Target, glucose-1-phosphate adenylyltransferase from Mesangiospermae (possibly a single domain): MMMGADGYQTDAEIASLLENGKVPIGVGENTKIRKCIIDKNAKIGRNVIIANADGVEEADRPEEGFYIRSGIVVVVKNATIKDGTVI

Starting nanobody binder, numbered sequentially along the chain: QVQLQESGGGLVQAGGSLRLSCAASGFTVSSDLMGWYRQAPGKEREFVAWILLDGNLEYADSVKGRFTISRDNAKNTVYLQMNSLKPEDTAVYYCARRVTGGSAGDYYWGQGTQVTVSS

Here is the predicted structure of the unmutated complex.
Amino acid sequence: MMMGADGYQTDAEIASLLENGKVPIGVGENTKIRKCIIDKNAKIGRNVIIANADGVEEADRPEEGFYIRSGIVVVVKNATIKDGTVI
Amino acid sequence: QVQLQESGGGLVQAGGSLRLSCAASGFTVSSDLMGWYRQAPGKEREFVAWILLDGNLEYADSVKGRFTISRDNAKNTVYLQMNSLKPEDTAVYYCARRVTGGSAGDYYWGQGTQVTVSS
Repeated sequence: MMMGADGYQTDAEIASLLENGKVPIGVGENTKIRKCIIDKNAKIGRNVIIANADGVEEADRPEEGFYIRSGIVVVVKNATIKDGTVI
Repeated sequence: QVQLQESGGGLVQAGGSLRLSCAASGFTVSSDLMGWYRQAPGKEREFVAWILLDGNLEYADSVKGRFTISRDNAKNTVYLQMNSLKPEDTAVYYCARRVTGGSAGDYYWGQGTQVTVSS
């Protein structure tokens, strides 16, 4: 079950916005996102790659603003992912 | 001791090509995330390209279709083939390593190699 109905954006929704020349709320320029859930009020910087780059099924990185479950990156509520981050 | 040594930079005319090399020691390039960043004078260091562990390649939109990142595991070296160079590509290019499982924003950097693209 996803957290809060209004705060979530799926990777498909984000990809659709980018394909239509729109900038998703809280996502910086030149950022690439795959298989990701972005929780309410998360801010993702420019030049970020979210792709489960380590290829793990599970991870807990609360100090970095995310966790991974079943290979899907979840950016936690109110987190900021700095420019140039590769997840 | 981990070291990253870039080479292959230089002066080139617009439309030309260069191949940058990043020779690595102290780790195996195929075991970690490897990439290239660049920094022009007075600007922030910016993403250029990454090779991810699953083999996927990611490029900045400004270089996509012109630059190709690759690696040669036998030589423990990562390359950036830069084609159709533009004056806007002028920068110091840095090899970057992010340790697998390490902090997502922390990198090891090389010393950089200057690329200058003239008119």

Every structure and binding outcome here is a prediction from computed models of the complex, and none has been measured.

## Variant 1: L52E

Q: Compared with the starting design, our current lead, does L52E improve binding?

A: No, predicted binding declines. In CDR2, the binder's L52 rests against target A53, and with glutamate there the binder cannot be placed reliably. A charge is probably a poor partner for alanine's methyl group.

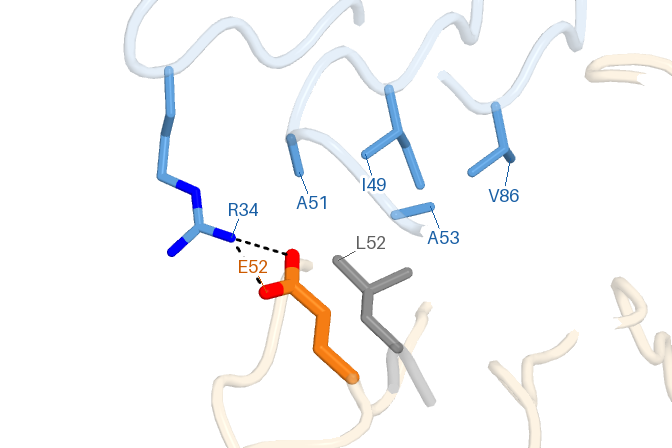
L52E, with the old side chain in gray, the new in orange, and target R34, I49, A51, A53 and V86 in blue. Each close-up shows one of several predicted models, with close polar atoms joined by dashes; the text follows the consensus of the predictions, so the two can differ.

## Variant 2: G101W+Y107H

Q: If we make G101W+Y107H in CDR3, do we lose affinity?

A: No, predicted affinity holds about level. W101 adds packing against target D54, V56, A59 and I68. However, H107 gives up tyrosine's hydrogen bond to the target's G84 backbone, and binder A104 loses its bonds to target E64 and V86. Gains and losses may cancel, and the lead is unchanged.

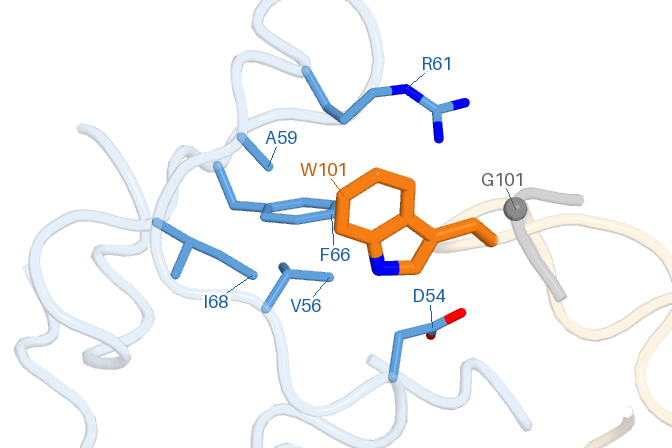
G101W, with the old binder laid onto the new pose, near target D54, V56, A59, R61, F66 and I68.

## Variant 3: L33I+R98H

Q: Claim: L33I+R98H binds better than the current lead. Agree or disagree?

A: Disagree; it is predicted to bind worse. L33 in CDR1 touches target A53, while R98 in CDR3 forms a salt bridge with target D54 and a hydrogen bond to the target's V86 backbone. The variant's placement is uncertain. Shorter, mostly neutral histidine may fail to replace arginine, but either substitution could be responsible.

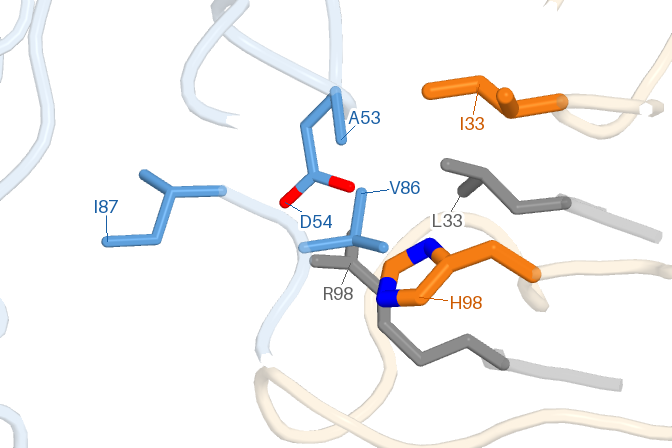
L33I+R98H beside target A53, D54, V86 and I87.

## Variant 4: Y107D

Q: Verdict on Y107D?

A: Detrimental, by prediction. The binder's Y107 hydrogen-bonds to the backbone of target G84, whereas aspartate yields no dependable model of the complex. A short, charged side chain may sit poorly near the target's nonpolar V86.

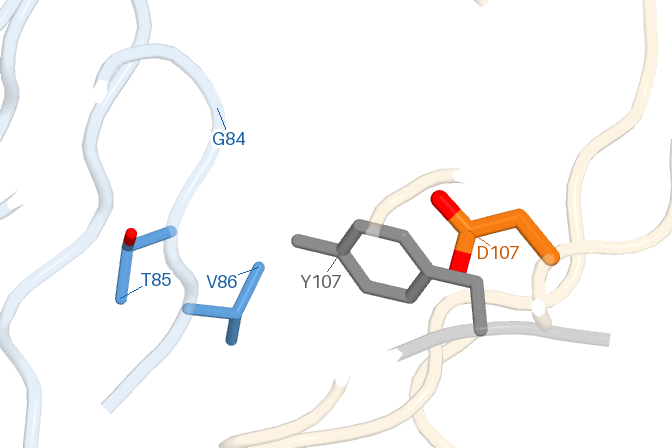
Y107D beside target G84, T85 and V86.

## Variant 5: N56Q

Q: Does N56Q improve binding over the current lead?

A: No, modelled binding is on a par. N56 in CDR2 only grazes target R34, and the longer glutamine reaches it with a hydrogen bond. That bond may be worth little more than one to water. We keep N56.

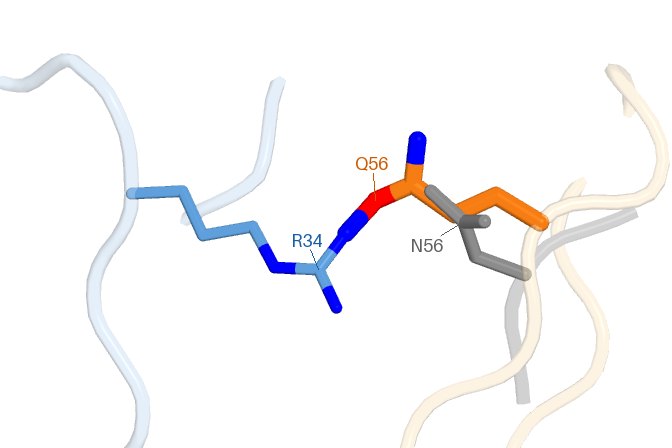
N56Q beside target R34.

## Variant 6: R98S

Q: If we make R98S, do we lose affinity?

A: Yes, predicted affinity falls. No clear binding arrangement emerges, but serine lacks the charge and reach with which arginine engages target D54 and V86. Because this substitution stands alone, it gives direct support for keeping the binder's R98.

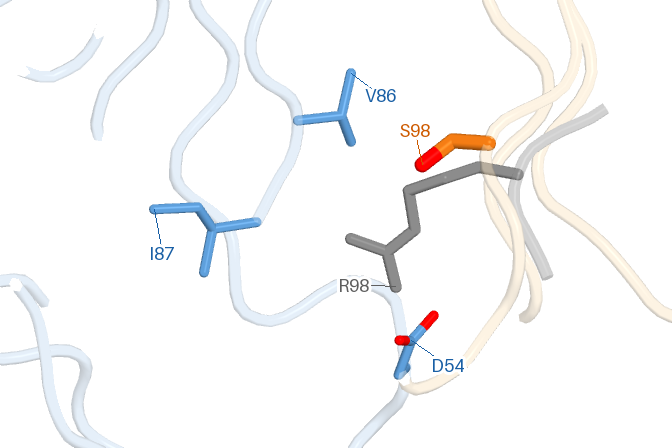
R98S beside target D54, V86 and I87.

## Variant 7: D54P+A104Q

Q: Claim: D54P+A104Q makes a better binder. Agree or disagree?

A: Disagree; computed binding is weaker. The binder's own D54, in CDR2, has no steady target contact, while the backbone of A104 in CDR3 bonds to target E64 and V86. The variant has no trustworthy pose. Proline might distort its loop, or glutamine might crowd the interface, and we cannot separate the two.

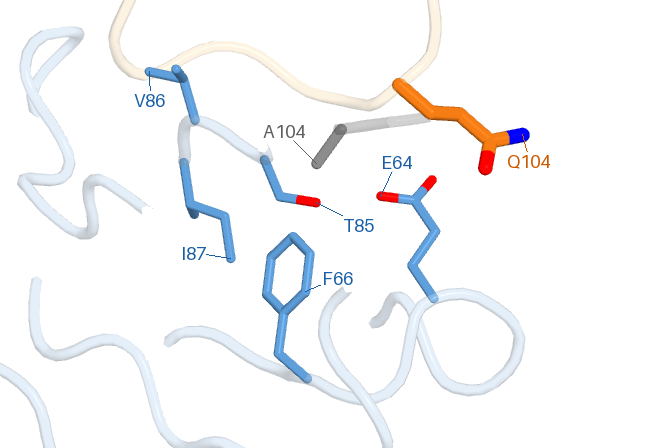
A104Q among target E64, F66, T85, V86 and I87.

## Variant 8: Y59Q

Q: Verdict on Y59Q?

A: Neutral, in the prediction. Tyrosine and glutamine alike merely brush target K32 from this CDR2 position, so there seems little to gain or lose. The starting design remains the lead.

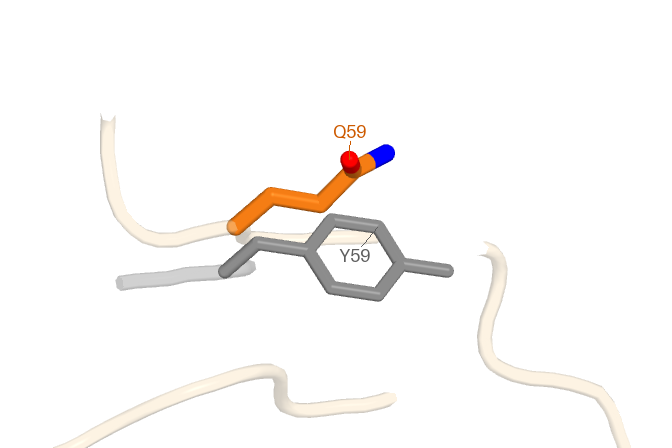
Y59Q, with no target residue close enough to be drawn.

## Variant 9: T100R

Q: Compared with the current lead, does T100R bind better?

A: Yes, predicted binding improves, and T100R is carried forward. Both the old and new CDR3 residues make only glancing contact with target D54, so the contacts do not explain the gain. Longer-range attraction to that acidic residue is one possibility.

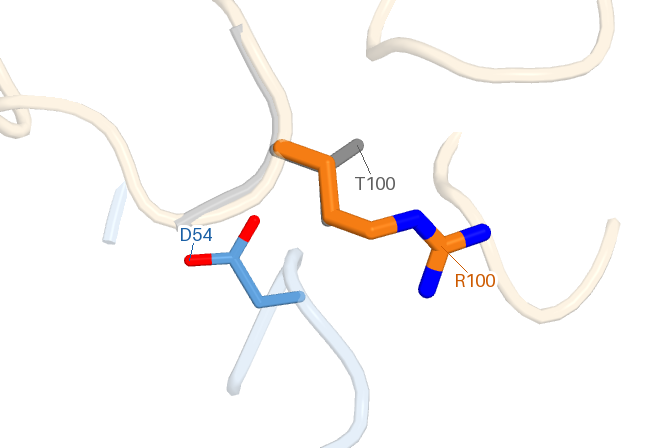
T100R near target D54.

## Variant 10: S103Y

Q: Does S103Y cost us affinity?

A: No, modelled affinity is about the same. S103 in CDR3 lies at the fringe of target R61 and E64, while tyrosine packs against E64 and hydrogen-bonds to target E63. Elsewhere, binder L33 gains contact with target V86, but binder F47 loses a backbone hydrogen bond to target N47. The trade appears even, and serine stays.

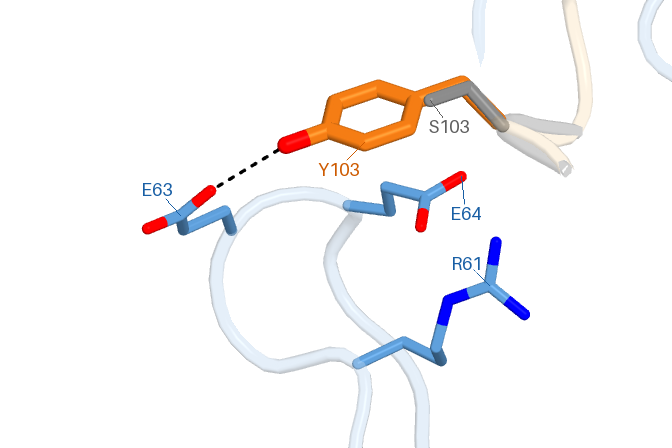
S103Y beside target R61, E63 and E64.

## Variant 11: E58L

Q: Claim: E58L outdoes the current lead. Agree or disagree?

A: Disagree; it is expected to bind worse. E58 in CDR2 forms a salt bridge with target R34 and leans on target I49. With leucine, the binder's position becomes uncertain. Leucine could suit I49 but cannot pair with arginine's charge, which likely matters more.

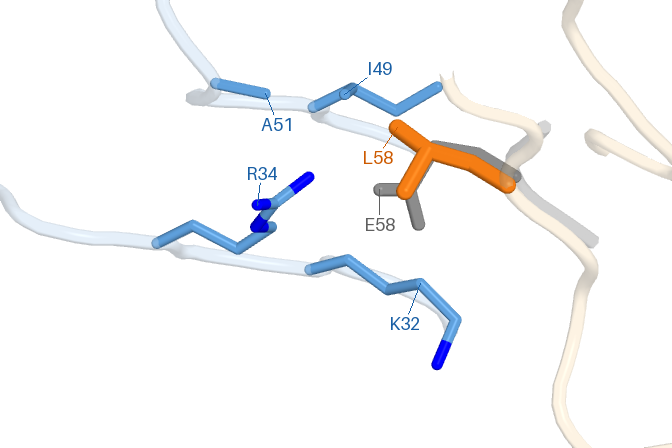
E58L among target K32, R34, I49 and A51.

## Variant 12: D54N

Q: Verdict on D54N in the binder?

A: Beneficial, by prediction, and it joins T100R in the lead. Where aspartate has no lasting contact, asparagine hydrogen-bonds to the backbone of target A51 and N52, and its own backbone bonds to that of target A53. The likely reason is that an amide can donate hydrogen bonds to carbonyl oxygens, which a carboxylate cannot.

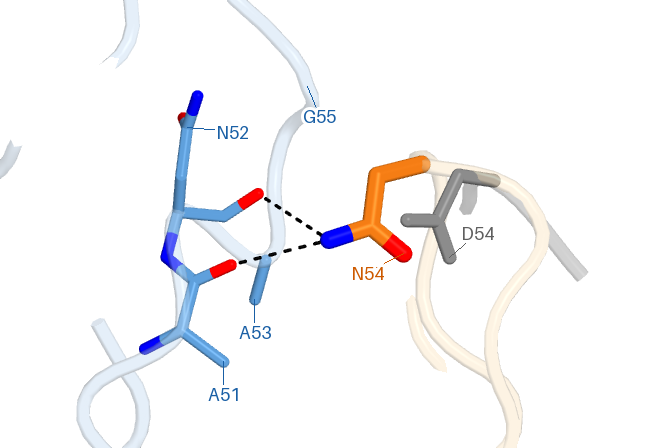
Binder D54N beside target A51, N52, A53 and G55.

## Variant 13: L33R+Y107P

Q: Does L33R+Y107P improve on the current lead?

A: No, predicted binding declines sharply. In the lead, L33 meets target A53, and Y107 lies against target G84 and bonds to the backbone of G84 and V86. The variant cannot be positioned with confidence. Arginine may be too large for its site, or proline may bend CDR3, but neither is tested alone.

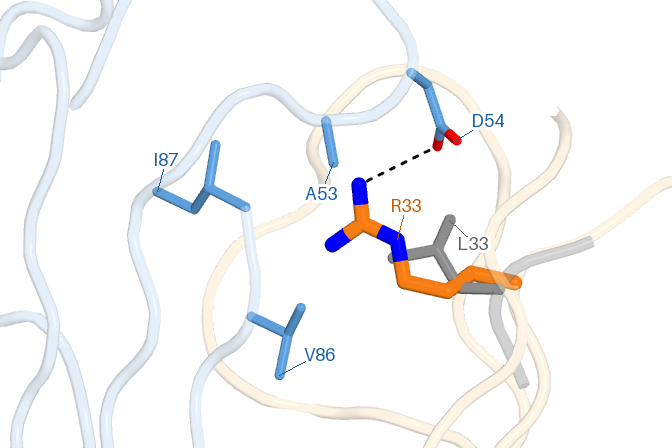
L33R near target A53, D54, V86 and I87.

## Variant 14: N54L

Q: If we make N54L, do we lose affinity?

A: Yes, computed affinity falls. Leucine rests on target G55, and binder A104 gains contact with target F66, but the hydrogen bonds from position 54 to target A51, N52 and A53 disappear. Leucine is broadly similar to asparagine in shape, which suggests that the polar amide is what counts.

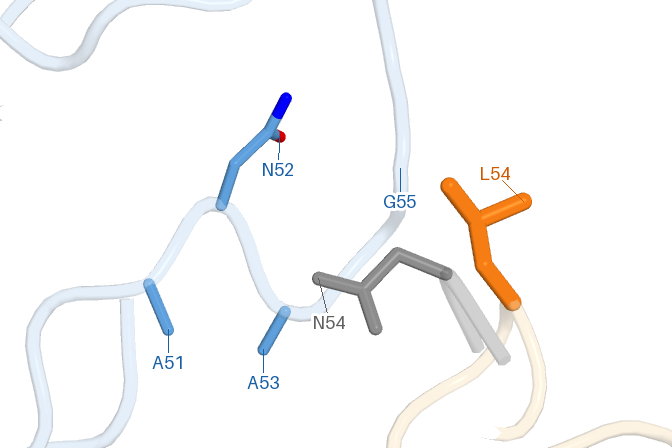
N54L beside target A51, N52, A53 and G55.

## Variant 15: E58Y

Q: Claim: E58Y is a better binder than the current lead. Agree or disagree?

A: Disagree; it is predicted to bind far worse. Tyrosine spreads over target K32, I49 and A51 but forfeits the salt bridge to target R34. Binder L53 and N54 also lose hydrogen bonds to the target backbone, and binder F47 loses contact with target K32. The extra packing apparently cannot repay these losses.

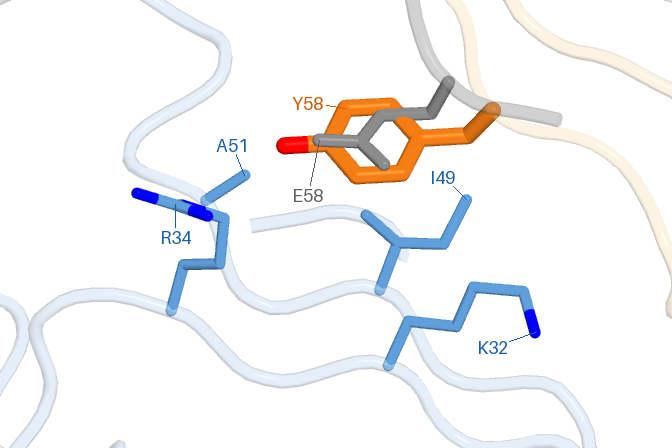
E58Y among target K32, R34, I49 and A51.

## Variant 16: L33N+Y107I

Q: Verdict on L33N+Y107I?

A: Strongly beneficial in the prediction, so both enter the lead. N33 keeps leucine's contact with target A53 and adds a hydrogen bond to target D54. I107 exchanges tyrosine's bonds to the target backbone for nonpolar packing against target V86. Binder N54, E58 and R98 also gain packing against target A53, R34 and V86, respectively. The interface seems to fit more closely, though the credit belongs to the pair.

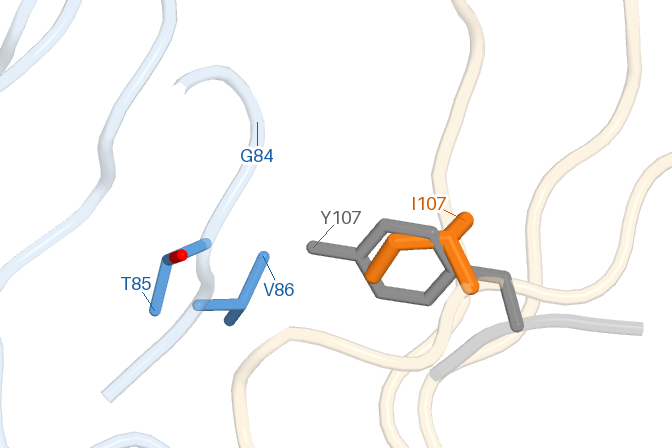
Y107I beside target G84, T85 and V86.

## Variant 17: E58N+G105T

Q: Compared with the current lead, does E58N+G105T improve binding?

A: No, modelled binding drops steeply, and the lead stands. N58 still hydrogen-bonds to target R34 but loses the salt bridge and the packing against target R34 and I49. In CDR3, T105 presses on target T85, which glycine hardly reaches. Losing the charge fits the other results at position 58, although threonine may share the blame.

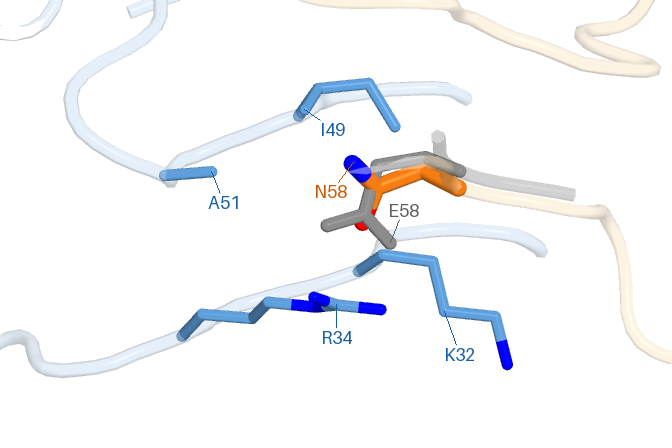
E58N among target K32, R34, I49 and A51.

## What this target wants

The best design overall carries L33N+D54N+T100R+Y107I and is predicted to bind far better than the start.

Final sequence: QVQLQESGGGLVQAGGSLRLSCAASGFTVSSDNMGWYRQAPGKEREFVAWILLNGNLEYADSVKGRFTISRDNAKNTVYLQMNSLKPEDTAVYYCARRVRGGSAGDIYWGQGTQVTVSS

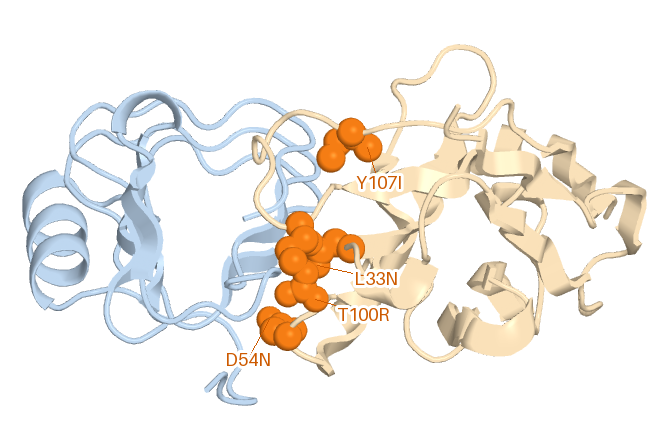
The final complex, with the target in pale blue, the binder in pale orange and the side chains that differ from the start as orange spheres.

The predictions favor two charge pairs: binder E58 with target R34, and binder R98 with target D54. They also favor asparagine at binder position 54, bonding to the target backbone from A51 to A53. A small amide at binder position 33 and a branched nonpolar residue at 107 do well together, meeting target D54 and V86, respectively. Arginine at binder position 100 helps for reasons the contacts leave open.

Around these, the modelled interface rests on hydrophobic binder residues, with F47 and W50 against target I49 and L52 against target A53. The CDR3 backbone at G101, G102 and A104 adds hydrogen bonds.

The predictions disfavor removing either salt bridge, placing an acid at binder position 52 or 107, or replacing binder N54 with leucine. Both proline-containing variants also fare worse, though each carries a second substitution. New contacts from binder positions 56 and 103 bring no predicted gain, so an added contact is not enough by itself to make a better design.